Researcher: How can a small protein grip a surface where greasy side chains lie on loops among charged ones? It has to cover the hydrophobic groups without leaving nearby charges deprived of water or a partner. That is the problem at this site on a probable 2-phosphosulfolactate phosphatase from Actinomycetota.

The target sequence is: MRVHVAFTPAEAAEAPIGIVVDVLRATSTIAQALAGGYRRVLCCGEVDEARALRGEIGDGLLAGERLCVRIPGFDLGNSPSEFAEAAGETVILSTTNGTRALVTAASRCERVLAGSLLNLAAVVAAARESGEDVAVFCAGVKGEFAMDDAYVAGRIVELLDGEGTDAARAALRLARSFDSAEEGLRASQSARNLLNAGLEADIAWCARESSLDVVPRFVGMHGSAAEIAR

The starting design, an 88-residue minibinder, is: MKFSDELLKAVDKALEVHEKNDDVDLDEMFDFLLDVIYAEIEKKEEEGDEEEAQKLKDFYDYIDDVKDKDKEKDKDELKKAVEEFKKQ

Predicted complex (target, then binder):
């Protein structure tokens, strides 16, 4: 089993199995929502697309953030704790970085999973089942390297225990340079942004390892939205 | 035009976050303001206040145009745009 890490969305990577990571907060939120009882998460790149989709399908809870906080008029923000108990069937999540990463991975992989620390053991177990090659896709921030995503990519590489590319070995060393998951996440600009927005609790929540036994899977497109389900 | 306290607070918060965090760009601030105006438009339409809803739509379009301009934007330009539109 070959294991690769794409640190930014600009990298052309492909594998039979892709694991998308946007750990602060999109893929953590997706994992929590499905574990909490939502049947699906529809990921949209833009807020107006999310609003239009809700109008089109006639239901769904709108979720998303700007400046780290809940978009005015939306039902939910992007703090994973908000999704711990389902209040409906469908979440319509506005996330630009997460949606781009999911769609990119779907065009390059036969199967796409969403990974976080919350579902770390579960997503690794699912990715190992076939013995096929795996690529980890870091969503990044505005197309740039993100320390938090790279940290989690390194943790996934460690547990997959396959034949790593140079990028996978670099991610592994990066993850091992931190003494804890929370330290790894807090080293990122994304964590600093959450702190400045008064959302420090989300960092600790997203740093919980293997507390969820869910494997979010890309199941197809709903218009321009990426549909993610168990 | 009479903006809700919530809209004015959201504008102030967006400006404050921008001042504190170099990674939050001006486009994100404009997008946040547009989202707040959109929510207020929906509220006025549900209340049947079509005149106020139209004023807010005009404000939405004005802010959207300012966001799309080619010149460099800053927090003072956003603040000025809000204050100038209030005078109408």
């Amino acid at each position: 089993m070959r294991v690769h890490v794409a640190f930014t969305p600009a990298e052309a990577a492909e594998a039979p199995i892709g694991i998308v990571v946007d750990v602060l907060r999109a893929t953590s939120t997706i994992a929590q929502a499905l574990a909490g009882g939502y049947r699906r998460v529809l990921c949209c790149g833009e807020v107006d697309e999310a609003r239009a989709l809700r109008g089109e399908i006639g239901d769904g809870l709108l979720a998303g953030e700007r400046l780290c906080v809940r978009i005015p008029g939306f039902d939910l923000g992007n703090s994973p704790s908000e999704f711990a108990e389902a209040a409906g069937e469908t979440v319509i999540l506005s996330t630009t970085n997460g949606t781009r990463a999911l769609v990119t991975a779907a065009s390059r992989c036969e199967r796409v999973l969403a990974g976080s620390l919350l579902n770390l053991a579960a997503v690794v177990a699912a990715a190992r089942e076939s013995g096929e090659d795996v690529a980890v896709f870091c969503a990044g921030v505005k197309g740039e390297f993100a320390m938090d995503d790279a940290y989690v990519a390194g943790r996934i590489v460690e547990l997959l225990d396959g034949e790593g590319t140079d990028a996978a070995r670099a991610a592994l060393r990066l993850a091992r340079s931190f003494d804890s998951a929370e330290e790894g996440l807090r080293a990122s600009q994304s964590a600093r942004n959450l702190l400045n927005a008064g959302l420090e609790a989300d960092i600790a929540w997203c740093a919980r390892e293997s507390s969820l036994d869910v494997v979010p899977r890309f199941v197809g497109m709903h218009g321009s939205a990426a549909e993610i389900a168990r | 035009m009479k903006f809700s306290d919530e809209l004015l607070k959201a504008v102030d918060k967006a400006l404050e976050v921008h001042e504190k965090n170099d990674d939050v760009d001006l486009d994100e601030m404009f997008d946040f303001l547009l989202d707040v105006i959109y929510a207020e438009i929906e509220k006025k339409e549900e209340e049947g206040d079509e005149e106020e809803a139209q004023k807010l739509k005009d404000f939405y379009d004005y802010i959207d145009d300012v966001k799309d301009k080619d010149k460099e934007k800053d927090k003072d330009e956003l603040k000025k745009a809000v204050e100038e539109f209030k005078k109408q």

Modeller: All structures and outcomes here are computed predictions, not experimental measurements. The binder's second helix initially lies across target R51, R66, L67, I71 and P72, while its first helix and the connecting loop reach target N193, Q189 and K142. Each trial edits the binder and is compared with the best version so far, the working design.

Researcher: What does M29F do in the second helix, where the methionine has no lasting contact with the target?

Modeller: It is predicted to be tolerated, ranking about the same, and is not carried forward. The phenylalanine only grazes target L67, probably covering too little surface to matter.

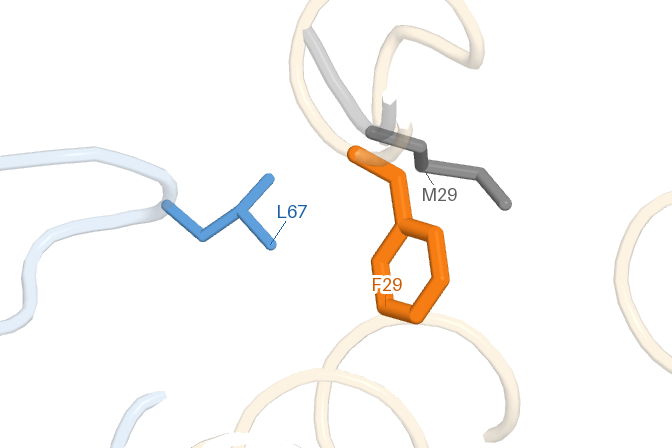
M29F beside target L67, with the old side chain in gray, the new one in orange and the target in blue. In every panel, a dashed line is a polar contact in that particular model; the text follows the consensus of the predictions, so the two can differ.

Researcher: Binder D23, in the loop, hydrogen-bonds to target Q189. Binder E28, in the second helix, rests on target L67 near the like charge of target E65. What about D23Y/E28R?

Modeller: That is a poorer predicted binder, so the starting design stays. The variant cannot be placed on the target with confidence, which leaves no contacts to explain the loss or implicate either edit.

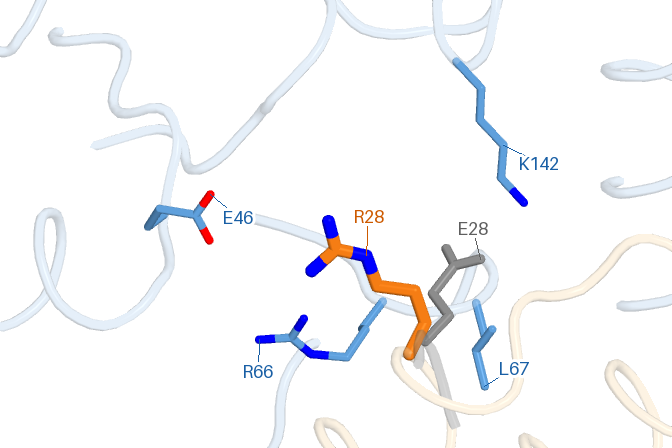
E28R with target E46, R66, L67 and K142.

Researcher: Further along that helix, D35 forms salt bridges with target R51 and R66 and touches target I71, while V36 meets target P72. How does D35W/V36F fare?

Modeller: It ranks worse and is dropped. Where the rings would sit is uncertain. Removing an acid from between two arginines could be costly, as could the added bulk.

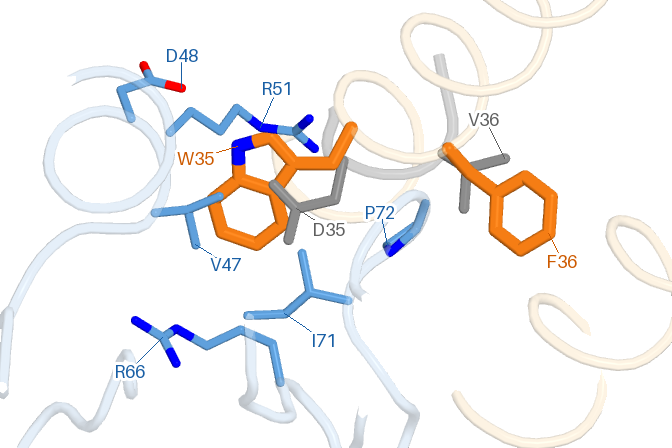
D35W/V36F with target V47, D48, R51, R66, I71 and P72.

Researcher: V24L/D35E lengthens that same bridging acid, along with a loop valine that lies against target L67. What happens?

Modeller: The modelled interaction is about as strong as before, and neither edit is kept. Binder L24 still touches target L67. Binder E35 bridges to target R51 but not R66, and lies against target V47, I71 and P72. Elsewhere, binder D25 loses its salt bridge to target K142. Gains and losses may simply cancel.

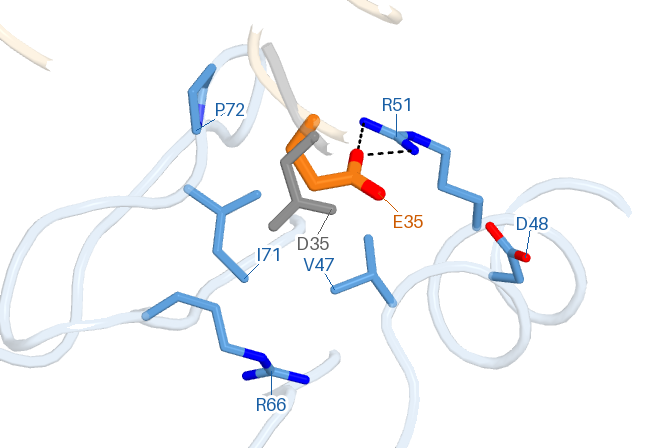
D35E with target V47, D48, R51, R66, I71 and P72.

Researcher: In the second helix, F32 covers target R66, L67 and P72, and A39 also touches that proline. What comes of F32V/A39L?

Modeller: The pair is predicted to be damaging and is set aside. No reliable arrangement of the complex emerges. Valine plausibly cannot span what the ring covered, though the leucine may contribute too.

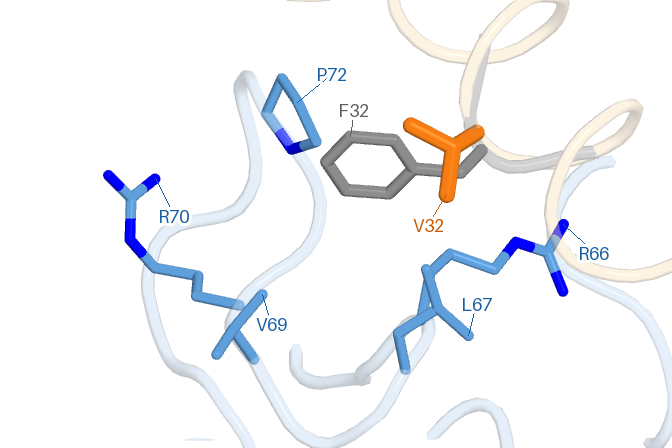
F32V with target R66, L67, V69, R70 and P72.

Researcher: And D25E/V36A? The loop aspartate pairs with target K142, and the valine sits against target P72.

Modeller: This ranks better and becomes the working design. Binder A36 still touches target P72. Binder E25 only brushes target K142, but binder E28 now forms a salt bridge with it. A smaller side chain may let the helix settle over the proline, or the new charge pairing may help; this trial cannot separate them.

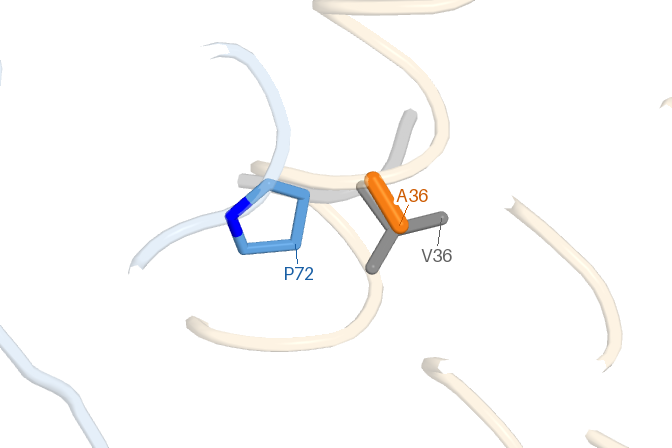
V36A beside target P72.

Researcher: In the first helix, V17 contacts target L67 and A197, while H18 has no consistent target partner. What does V17I/H18Y give?

Modeller: A better predicted binder, so both edits are carried forward. Binder I17 touches the same residues, and Y18 finds no stable partner. Isoleucine may fill the hydrophobic space more fully, although the tyrosine could act indirectly. The gain comes despite binder D31 losing its salt bridge to target R66, and binder K20 its backbone hydrogen bond with target N196.

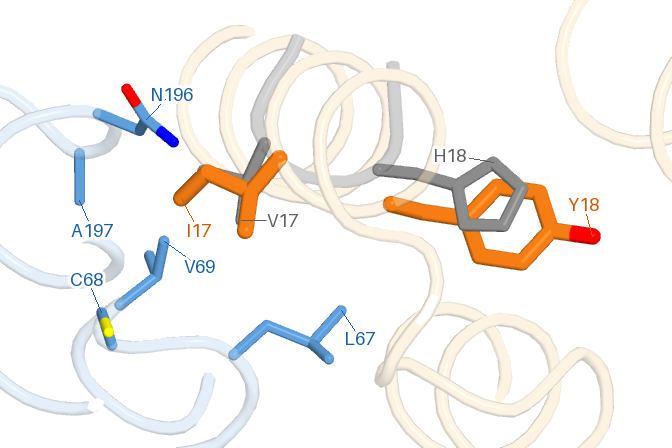
V17I/H18Y with target L67, C68, V69, N196 and A197.

Researcher: A14, also in the first helix, lightly touches target L67 and V69, much as binder E25 does target K142. How does A14R/E25A compare?

Modeller: The modelled interaction gets much weaker, and the working design stands. The arginine lies along target L67 and V69 and hydrogen-bonds to the backbone of target R70. However, binder K13 leaves target V69 and A197, and binder E28 loses its bridge to target K142. The new contacts may come at the expense of more useful ones, though either edit could be responsible.

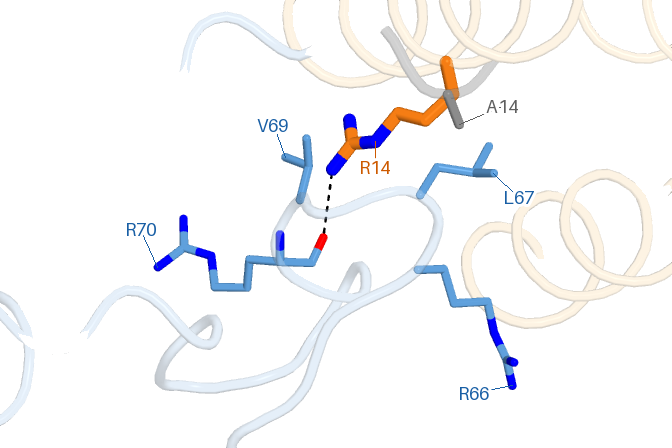
A14R with target R66, L67, V69 and R70.

Researcher: Y38, in the second helix, leans on target R51. What is the effect of Y38E alone?

Modeller: It is predicted to destabilize the complex, so tyrosine stays. The glutamate makes no persistent target contact, and target R51 pairs with binder E42 instead of D35. The ring may hold that arginine where D35 can reach it, a job that an opposite charge apparently does not do.

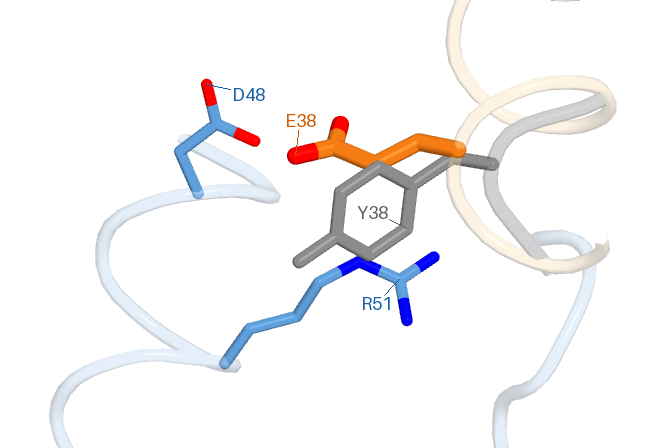
Y38E with target D48 and R51.

Researcher: N21, in the first helix, hydrogen-bonds to target N193, and binder E28 has its salt bridge to target K142. What about N21H/E28Y?

Modeller: It ranks far worse and is discarded. The histidine touches and hydrogen-bonds to target N196. The tyrosine gives up the salt bridge and lies on target L67, which binder F32 no longer touches, while binder A39 leaves target P72. This suggests a disturbed seating of the second helix, without isolating either edit.

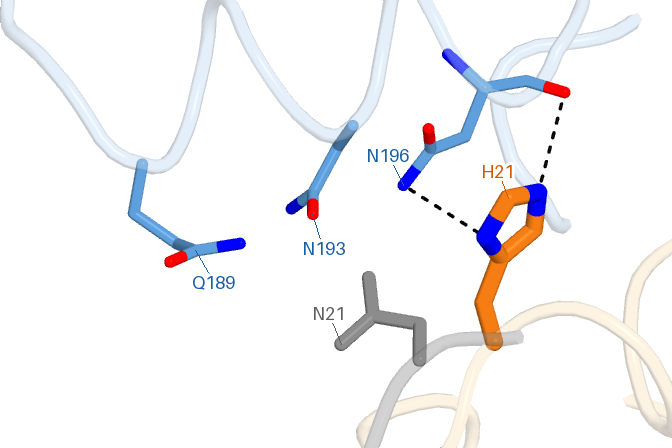
N21H with target Q189, N193 and N196.

Researcher: Neither E19 in the first helix nor D70 in a binder loop keeps contact with the target. Does E19L/D70N change anything?

Modeller: The result is a poorer predicted binder, and it is not kept. Neither new residue engages the target, so the contacts do not explain it.

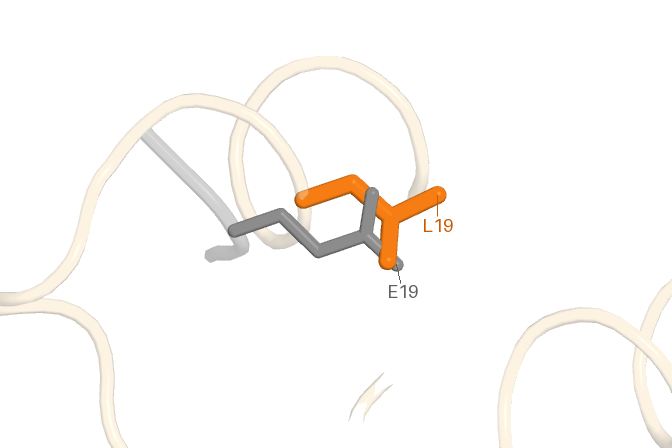
E19L, with no target residue close enough to be drawn.

Researcher: A10, in the first helix, just reaches target V69, and binder F32 now covers target R66, L67, V69 and P72. What follows from A10R/F32V?

Modeller: These edits are predicted to be severely damaging, leaving the working design unchanged. The arginine hydrogen-bonds to the target backbone at R66, V69 and R70 and touches target V69 and P72. The valine retains only target R66, and binder E28 loses its bridge to target K142. Both trials containing F32V lose ground, which suggests the ring matters, although neither tests it alone.

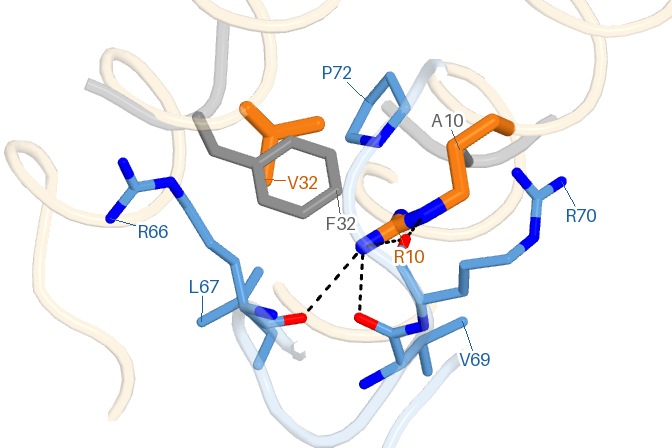
A10R/F32V with target R66, L67, V69, R70 and P72.

Researcher: Binder A36 rests on target P72. What does A36I do?

Modeller: It is predicted to destabilize the complex greatly, so alanine remains. Isoleucine still touches the proline, and binder D31 and D35 even gain contacts with target R66. Since this is a single edit, the cost belongs to position 36, where a branched side chain may prop the helix away from its preferred fit.

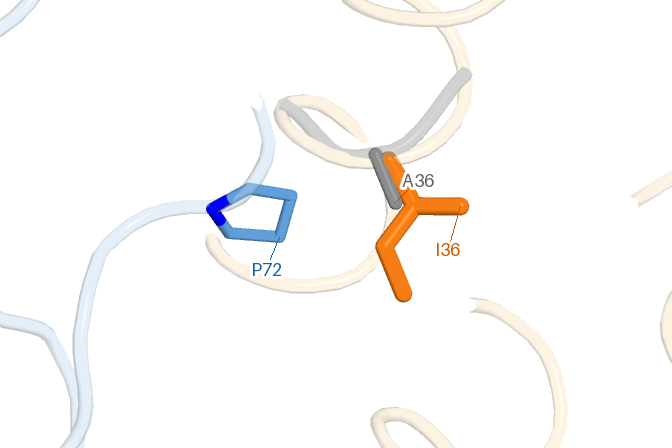
A36I beside target P72.

Researcher: Binder I17 lies against target L67 and A197, and binder Y38 against target R51. How does I17V/Y38R turn out?

Modeller: The modelled interaction gets weaker, and both edits are dropped. Valine keeps the same partners. The arginine forms a salt bridge with target D48 but sits near the positive target R51, which loses its bridge to binder D35. That bridge breaks with both replacements of Y38, supporting a positioning role for the ring, though the smaller residue at 17 may also cost something.

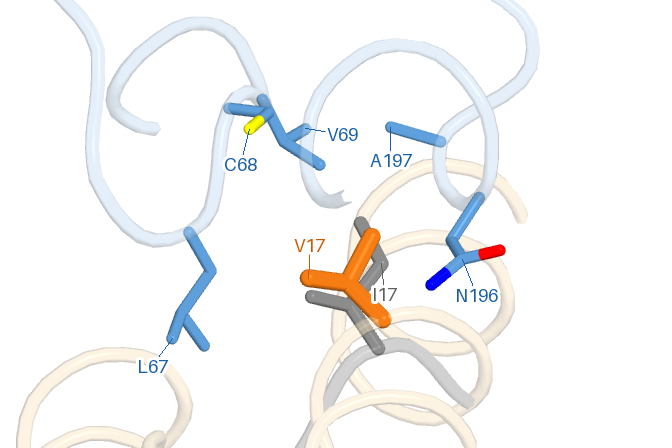
I17V with target L67, C68, V69, N196 and A197.

Researcher: What about A36F, putting a ring where the alanine meets target P72?

Modeller: That makes a far poorer predicted binder, and alanine is retained. The ring contacts the proline, but binder L7 loses its own contact there, and binder K13 comes away from target V69 and A197. Aromatic rings often stack well on proline, yet this result and A36I together suggest there is little room here.

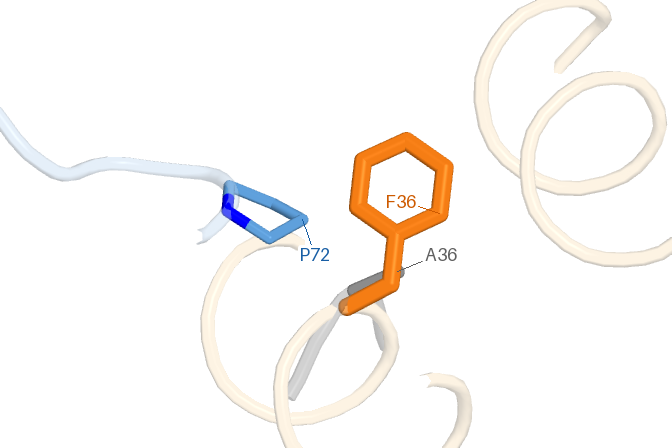
A36F beside target P72.

Researcher: D22, in the binder's connecting loop, has no regular target contact, while binder A39 touches target P72. What does D22G/A39V do?

Modeller: It is predicted to be advantageous and becomes the working design. Binder V39 stays on the proline, and G22 has no steady partner. Binder I17 gains target V69, and binder E28 hydrogen-bonds to the backbone of target L67, though it also nears the negative target E65. Binder L7 and K13 lose contacts. Valine may cover the proline better, or glycine may ease the turn of the loop.

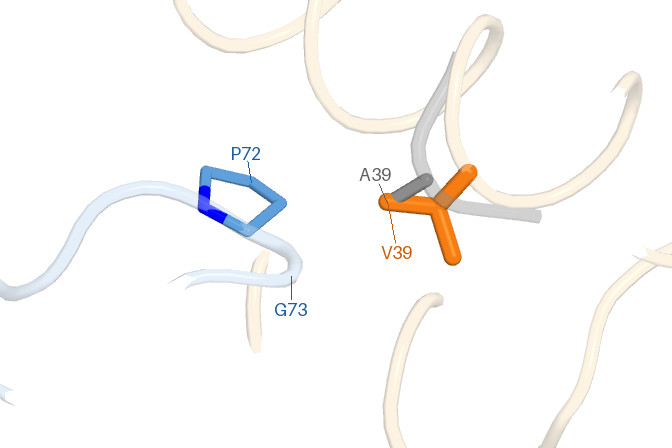
A39V with target P72 and G73.

Researcher: Binder E46, in the second helix, makes no sustained contact with the target. And E46A?

Modeller: It ranks better and is kept. The alanine makes no such contact either, so the interface offers no explanation. Alanine's preference for helices or the reduced negative charge might contribute.

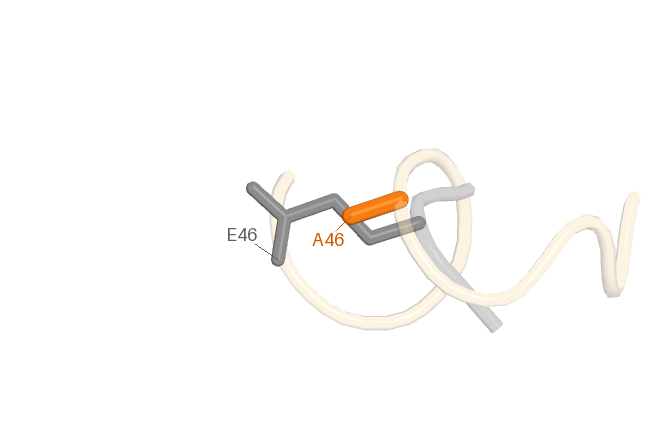
E46A, with no target residue near enough to be shown.

Researcher: Which design comes out best overall?

Modeller: The one carrying V17I/H18Y/D22G/D25E/V36A/A39V/E46A. It ranks far better than the start, and its interface is predicted with confidence.

Its sequence is: MKFSDELLKAVDKALEIYEKNGDVELDEMFDFLLDAIYVEIEKKEAEGDEEEAQKLKDFYDYIDDVKDKDKEKDKDELKKAVEEFKKQ

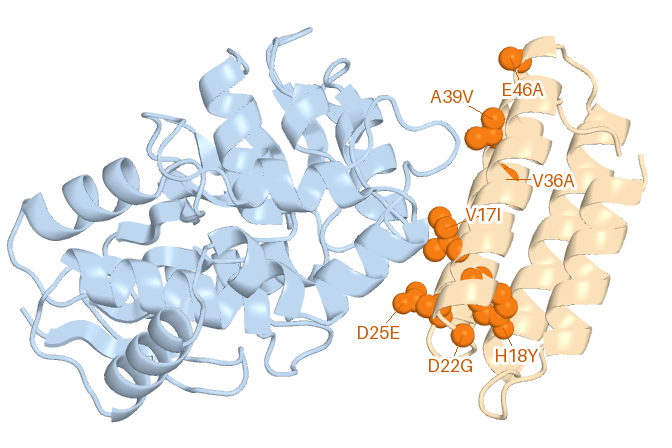
The whole final complex, with the target in pale blue, the binder in pale orange and side chains that differ from the start as orange spheres.

Researcher: So what does this target want from a binder?

Modeller: The predictions favor hydrophobic side chains sized to fit the target's loop. Binder I17 covers target L67, V69 and A197, and the ring of binder F32 spans target R66, V69 and P72. Against that proline, they favor a small alanine at binder position 36 and accommodate valine at 39. The evidence for 17, 32 and 39 comes only from paired edits.

Around this core, they favor acids facing the arginines: binder D35 pairs with target R51 and R66, and binder D31 with target R66, while the ring of binder Y38 lies against target R51. At the other edge, polar binder residues supply hydrogen bonds, N21 to target N196, and K13 and E28 to the target backbone at A197 and L67 respectively.

The clearest things to avoid are bulk at binder position 36 and a charge in place of Y38. Paired edits also caution against shrinking F32, putting arginine at 10 or 14, and trading the acids at 28 or 35 for large, non-acidic side chains. Several of those variants gain contacts and still rank far worse, so the predictions favor preserving the fit of both helices over adding contacts for their own sake.